Residue replacements in a minibinder against KhpA

The binder covered a largely helical face of the RNA-binding protein KhpA, where a hydrophobic patch lay beside an arginine-bearing loop and helix end. The starting design was a 71-residue minibinder with three helices. All structures and binding outcomes here were computed predictions, not experimental measurements.

Target sequence: MGRAGAVLKYIVEHIVDDPSQISIGATTDDRGPVLLLSVAEEDRGKVIGRQGRIVQAIRTVVKAATVGTGERVSVEIVD

Starting binder sequence: PKLIRSILRLLLRFLPGNEELAKSAATEFFYNYMADELGEEGDDPEVQERIRRMAEREVSKIMEEVLRELQ

Initially, binder helix 1 lay against target Val7, Tyr10, His14 and Val61. Helix 2 placed Phe29 on the hydrophobic patch, while binder Asp36 and Asp43 approached the basic region around target Arg50 and Arg53. Each mutant was made from the best design so far, termed the parent, and all replacements were in the binder.

Asn32Leu/Ile51Thr was predicted to strengthen binding. In helix 2, Leu32 kept the asparagine's contacts with target Arg53 and Ala57 and added Gln56, plausibly because leucine suited the nonpolar parts of these side chains. Binder position 51, in helix 3, made no stable target contact before or after, although its contribution was not isolated. This mutant became the parent.

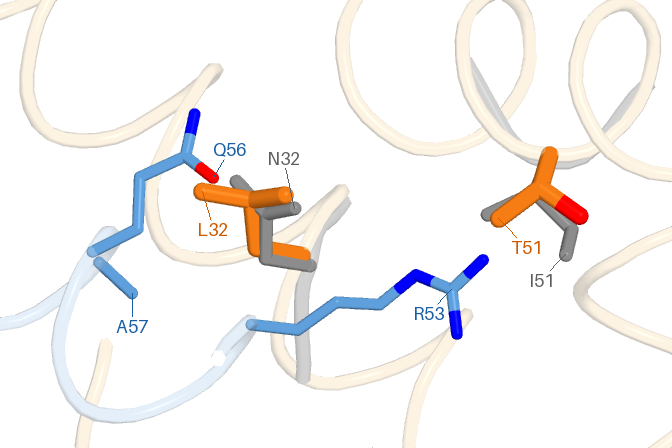
Asn32Leu/Ile51Thr with target Arg53, Gln56 and Ala57; close-ups show old side chains in gray, new ones in orange and target residues in blue. In every panel, a dashed line is a polar contact in that particular model; only those that persist from model to model count as bonds in the text.

Leu3Ser/Leu32Trp greatly reduced predicted target engagement. Leu3 in helix 1 had rested on target Tyr10 and His14, whereas serine only grazed His14. Trp32 retained target Arg53 and Ala57 but lost Gln56. Lost hydrophobic cover or an awkwardly large ring may have outweighed the contacts gained elsewhere, and the parent was kept.

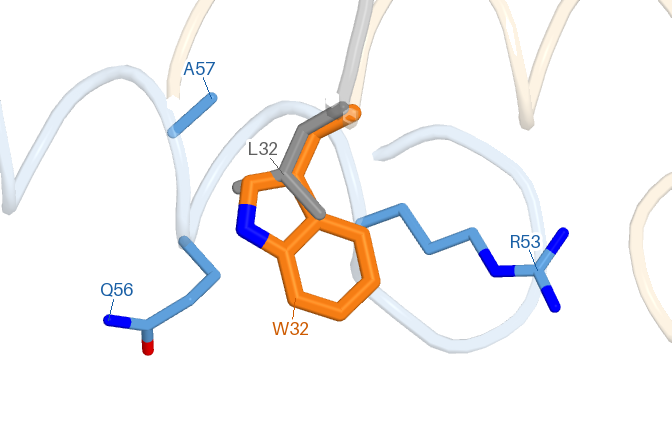
Leu32Trp with target Arg53, Gln56 and Ala57.

Leu11Ile/Leu21Val was expected to strongly disfavor complex formation. Binder Leu11 had covered target Val61, Ala64 and Ala65, but isoleucine reached only Val61. In helix 2, Val21 kept target Ala64 and lost Val67. Both replacements remained hydrophobic, suggesting that reach and shape mattered here, and neither was retained.

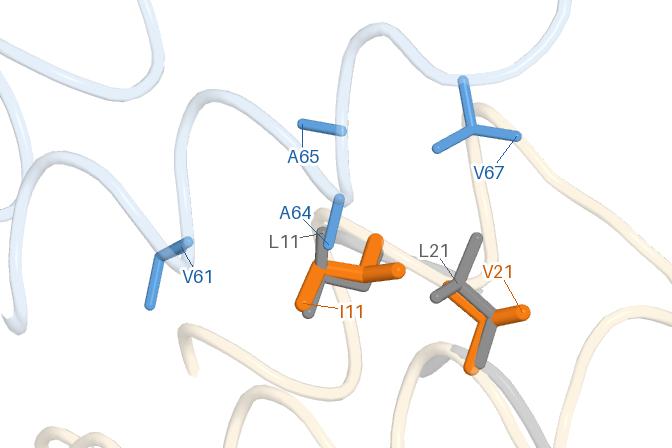
Leu11Ile/Leu21Val with target Val61, Ala64, Ala65 and Val67.

In the modelled complex, Glu28Gln/Asp43Thr bound less favorably than the parent. Gln28 lay against target Thr60 as the glutamate had. In the binder loop, Thr43 gave up the aspartate's salt bridges to target Arg50 and Arg53 and merely brushed Gln51, and neighboring backbone hydrogen bonds to those arginines disappeared. Lost charge pairing was a plausible cause.

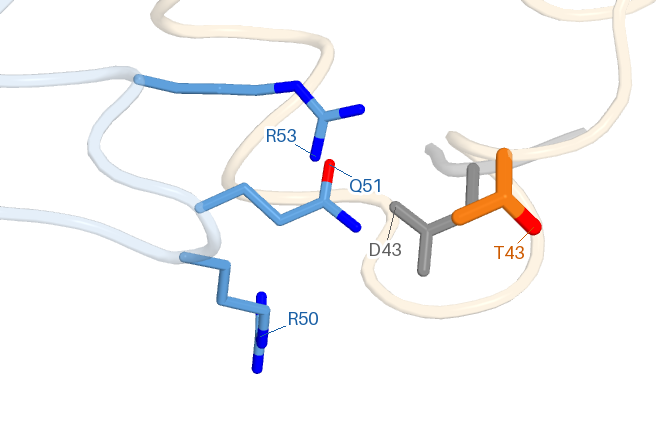
Asp43Thr with target Arg50, Gln51 and Arg53.

Ser6Leu/Phe14Leu strengthened predicted binding. In helix 1, Leu6 gave up the serine's hydrogen bond to target Tyr10 but packed against both Tyr10 and His14. Leu14 kept target Arg3 and released Val7, which binder Leu10 now contacted. Nonpolar cover of the target's aromatic rings may have helped, but neither replacement could be credited alone. Both were carried forward.

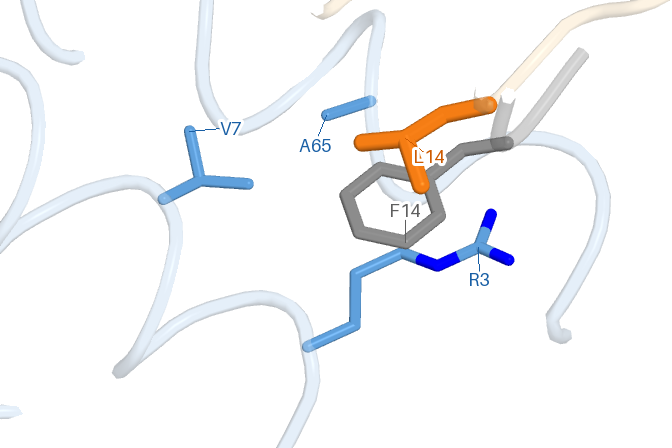
Phe14Leu with target Arg3, Val7 and Ala65.

Ile7Val/Leu32Phe/Asp36Asn reduced computed engagement relative to the new parent. Val7 still met target Val61, Phe32 kept the leucine's partners, and Asn36 preserved the hydrogen bond to the target Arg50 backbone while adding contact with Arg53. Elsewhere, binder Leu3 lost target His14 and binder Phe29 lost target Ile58. A negative charge was also removed, but the contacts identified no single cause.

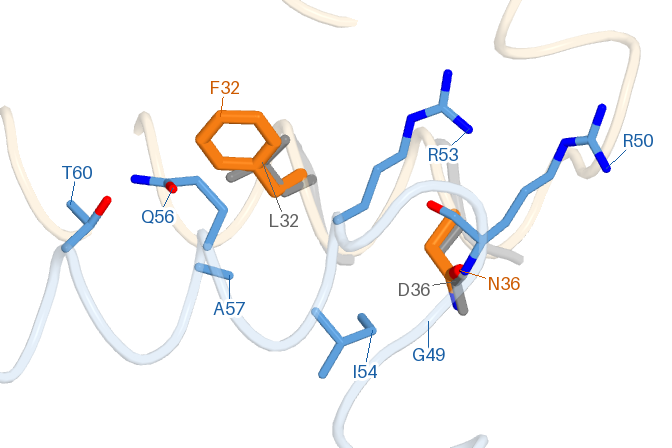
Leu32Phe/Asp36Asn with target Arg50, Arg53, Ile54, Gln56 and Ala57.

Leu32Phe/Asp43Pro was predicted to disfavor the complex strongly. Phe32 again touched the same residues as leucine. Pro43 made no lasting target contact, and the salt bridges to target Arg50 and Arg53 vanished along with backbone hydrogen bonds from binder Gly39 and Gly42. As with threonine, this suggested that the loop benefited from an acid at position 43.

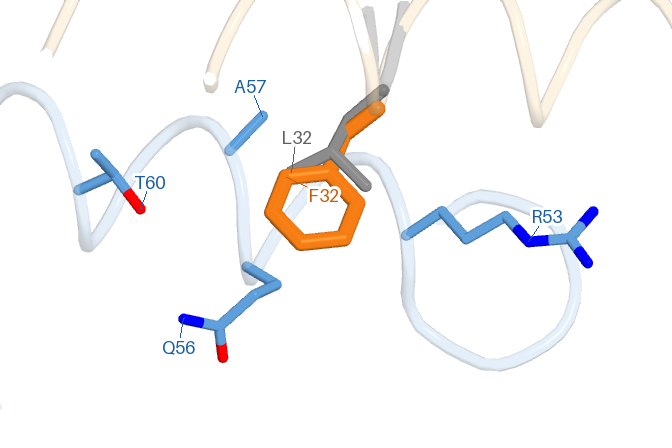
Leu32Phe with target Arg53, Gln56, Ala57 and Thr60.

The Leu21Val/Phe29Asp mutant was modelled to bind far less favorably than the parent. Binder Phe29 had spanned target Ile11, Ala57, Ile58 and Val61, whereas aspartate reached only Ala57 and Val61. Placing a carboxylate in these nonpolar surroundings was probably costly, although Val21 also lost target Val67 again.

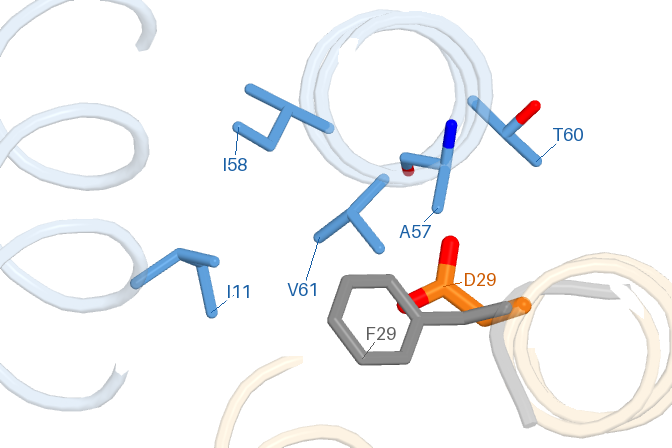
Phe29Asp with target Ile11, Ala57, Ile58 and Val61.

Leu10Phe/Leu14Arg greatly weakened predicted binding. Binder Leu10 had contacted target Val7 and Tyr10; phenylalanine left Tyr10 and lay against Arg3, Ala6 and Val7. Arg14 still touched target Arg3 but brought a like charge close to it. Repulsion and shifted packing could each have contributed.

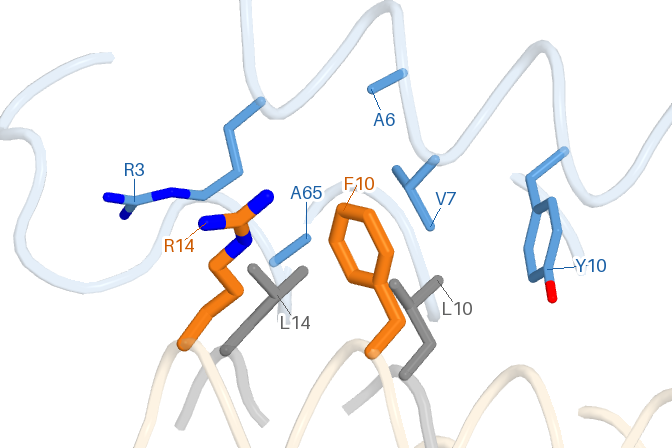
Leu10Phe/Leu14Arg with target Arg3, Ala6, Val7 and Tyr10.

With Leu3Asp/Glu28Thr, computed engagement fell below that of the parent. Asp3 lost the leucine's contact with target His14, while Thr28 preserved packing against target Thr60. Together with the earlier serine mutant, this was consistent with a preference for a nonpolar residue at binder position 3, though neither was tested alone.

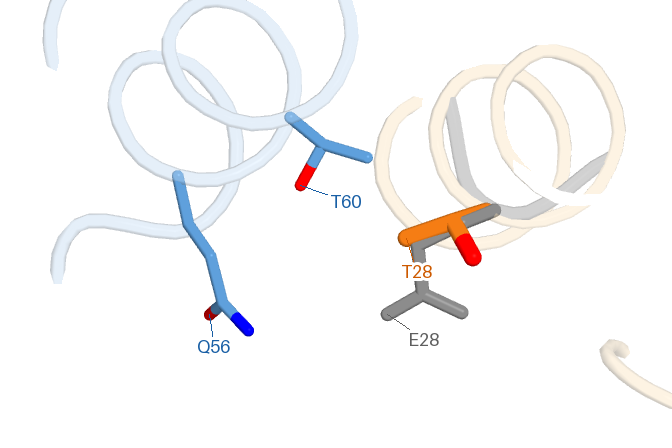
Glu28Thr with target Gln56 and Thr60.

Leu14Thr/Ala35Asp/Glu40Asp was expected to make complex formation much less favorable. Thr14 remained against target Arg3, and Asp35 in helix 2 added a salt bridge to target Arg53, which alanine had simply touched. In the binder loop, Asp40 lost a marginal contact with target Arg50, and Gly42 lost its hydrogen bond to target Arg53. These changes did not readily explain so large a decline.

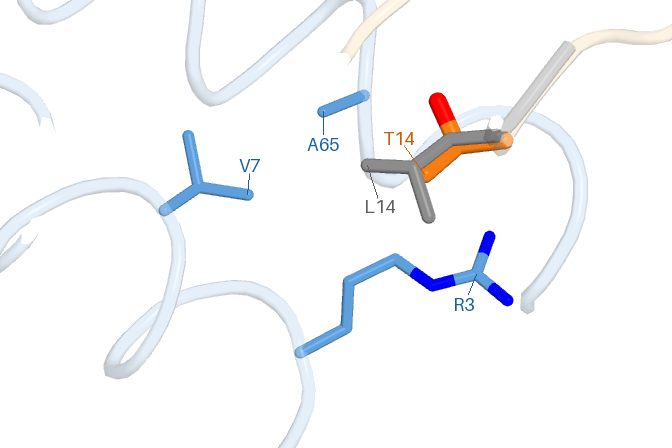
Leu14Thr with target Arg3, Val7 and Ala65.

In the computed complex, Leu6Tyr/Gly39Asn bound far less favorably than the parent. Tyr6 kept target Tyr10 and His14, and Asn39 retained the backbone hydrogen bond to target Arg50 while adding packing against it. The contacts left the result unexplained. Glycine tolerates unusual backbone angles, so strain in the binder loop was one possibility.

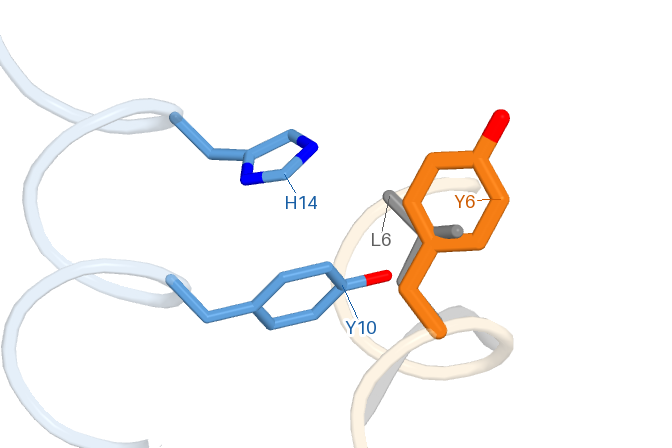
Leu6Tyr with target Tyr10 and His14.

Phe29Ile/Leu32Met was predicted to weaken binding sharply. Ile29 kept target Ala57 and Val61 but no longer reached Ile11 or Ile58, and Met32 lost target Gln56. Isoleucine thus shed the same contacts as aspartate had, suggesting that binder position 29 needed the ring's reach as well as its hydrophobicity.

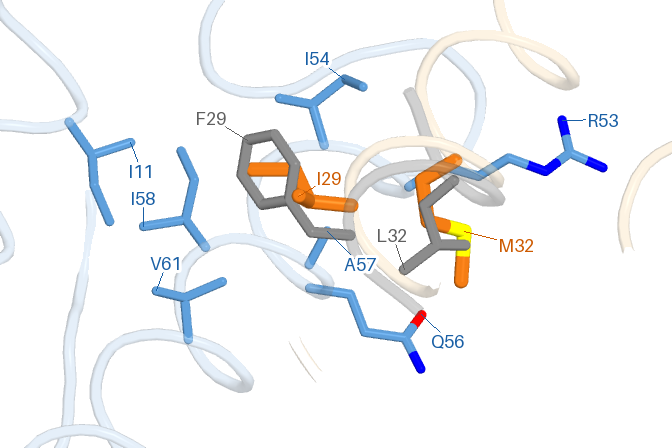
Phe29Ile/Leu32Met with target Ile11, Arg53, Gln56, Ala57, Ile58 and Val61.

Leu14Phe/Asp36Pro caused a large reduction in modelled engagement. The restored Phe14 regained target Val7 as binder Leu10 lost it. Pro36 lost the aspartate's hydrogen bond to the target Arg50 backbone and its packing against Ile54, and backbone hydrogen bonds from the binder loop also disappeared. Proline lacks an amide hydrogen and may have distorted the end of helix 2.

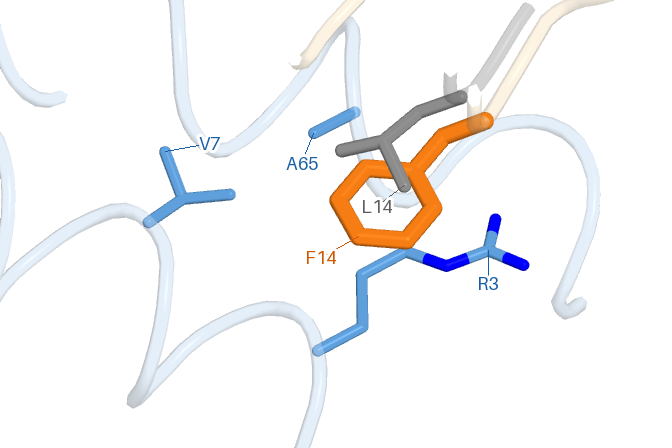
Leu14Phe with target Arg3, Val7 and Ala65.

Leu10Glu/Leu21Ile was predicted to disfavor complex formation. Ile21, unlike valine, preserved contact with both target Ala64 and Val67. Glu10 lost the leucine's packing against target Val7 and Tyr10 and found no stable partner, suggesting that a charged side chain was poorly suited to this nonpolar surface.

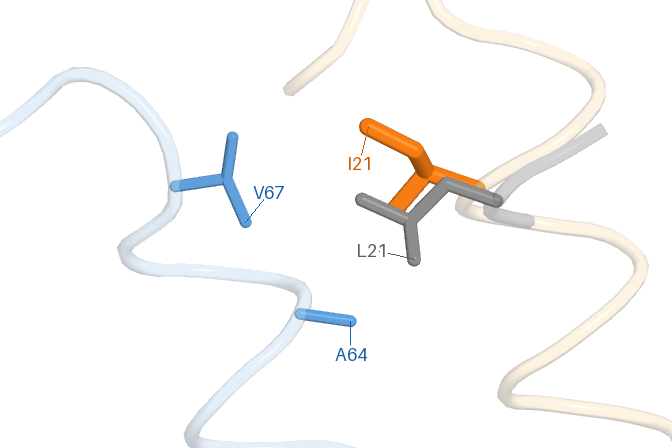
Leu21Ile with target Ala64 and Val67.

Phe29Gln/Leu32Ile was computed to bind far less favorably than the parent. The binder could not be placed reliably on the target, so no new contacts could be assigned. Exchanging the ring for a polar amide probably undermined the central packing, although the beta-branched Ile32 may also have contributed.

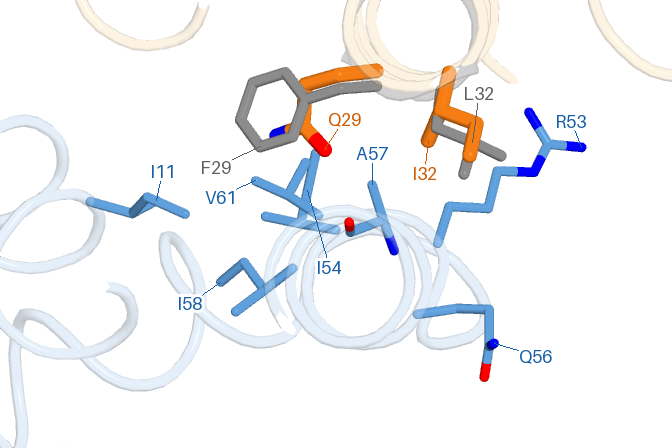
Phe29Gln/Leu32Ile with target Ile11, Arg53, Gln56, Ala57, Ile58 and Val61.

Leu10Glu/Leu14Asn greatly weakened modelled binding. This time Glu10 formed a salt bridge with target Arg3 and kept Val7, but again lost Tyr10. Asn14 added a hydrogen bond to target Arg3, while binder Leu21 lost target Ala64. The new polar bonds, which must compete with water, apparently did not compensate for the leucines. The parent remained unchanged.

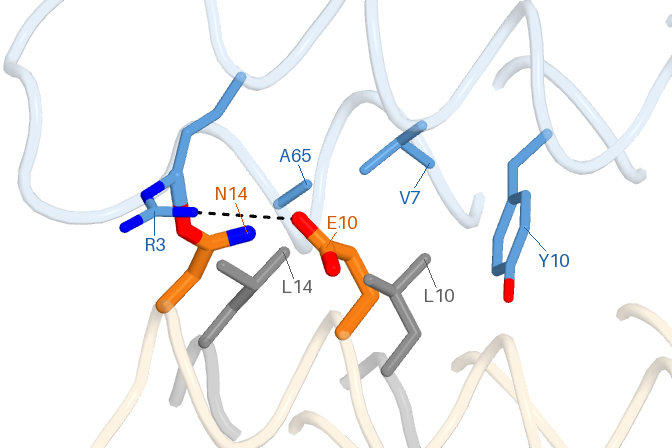
Leu10Glu/Leu14Asn with target Arg3, Val7, Tyr10 and Ala65.

Leu10Met/Gly42Ala/Glu64Arg improved predicted engagement relative to the parent. The flexible, nonpolar Met10 kept both target Val7 and Tyr10, as phenylalanine and glutamate had not. Ala42 lost the glycine's backbone hydrogen bond to target Arg53 and only skimmed that residue, and position 64 in helix 3 still had no stable target contact. The contacts did not account for the gain or assign it to one replacement. All three were kept.

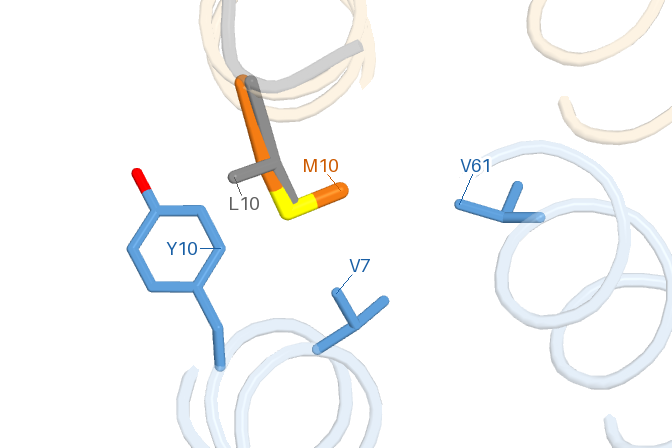
Leu10Met with target Val7, Tyr10 and Val61.

This last mutant was the best overall and was predicted to bind far more favorably than the starting design. It carried Ser6Leu/Leu10Met/Phe14Leu/Asn32Leu/Gly42Ala/Ile51Thr/Glu64Arg, and its interface was modelled with confidence.

Final binder sequence: PKLIRLILRMLLRLLPGNEELAKSAATEFFYLYMADELGEEADDPEVQERTRRMAEREVSKIMREVLRELQ

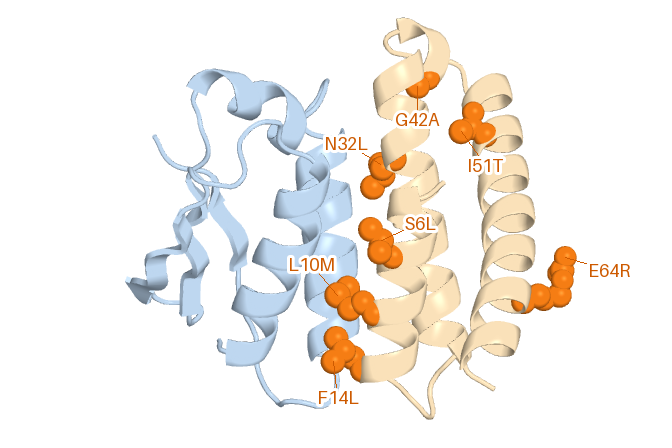
The whole final complex, with the target in pale blue, the binder in pale orange and side chains differing from the start as orange spheres.

Overall, the predictions favored a well-fitted hydrophobic face with an acidic edge, although preferences at single positions were inferred from combined replacements. On binder helix 1, they favored Leu3 and Leu6 over the target Tyr10 and His14 patch, methionine or leucine at position 10 against target Val7 and Tyr10, Leu11 against target Val61 and Ala65, and Leu14 beside target Arg3. On helix 2, they favored Leu21 reaching target Ala64 and Val67, Phe29 spanning target Ile11, Ala57, Ile58 and Val61, and Leu32 against target Arg53, Gln56 and Ala57. At the acidic edge of the final design, Asp36 hydrogen-bonded to the target Arg50 backbone, while Asp43 paired with target Arg53 and hydrogen-bonded to target Gln51.

The predictions disfavored mutants that put polar or charged residues at binder positions 3, 10, 14 or 29, reduced reach at 11, 21 or 29, placed aromatic rings at 6, 10 or 32, or removed the aspartate at 36 or 43, especially for proline. Added salt bridges did not rescue the mutants that formed them, so the favored course was to preserve the nonpolar fit and the existing acidic contacts.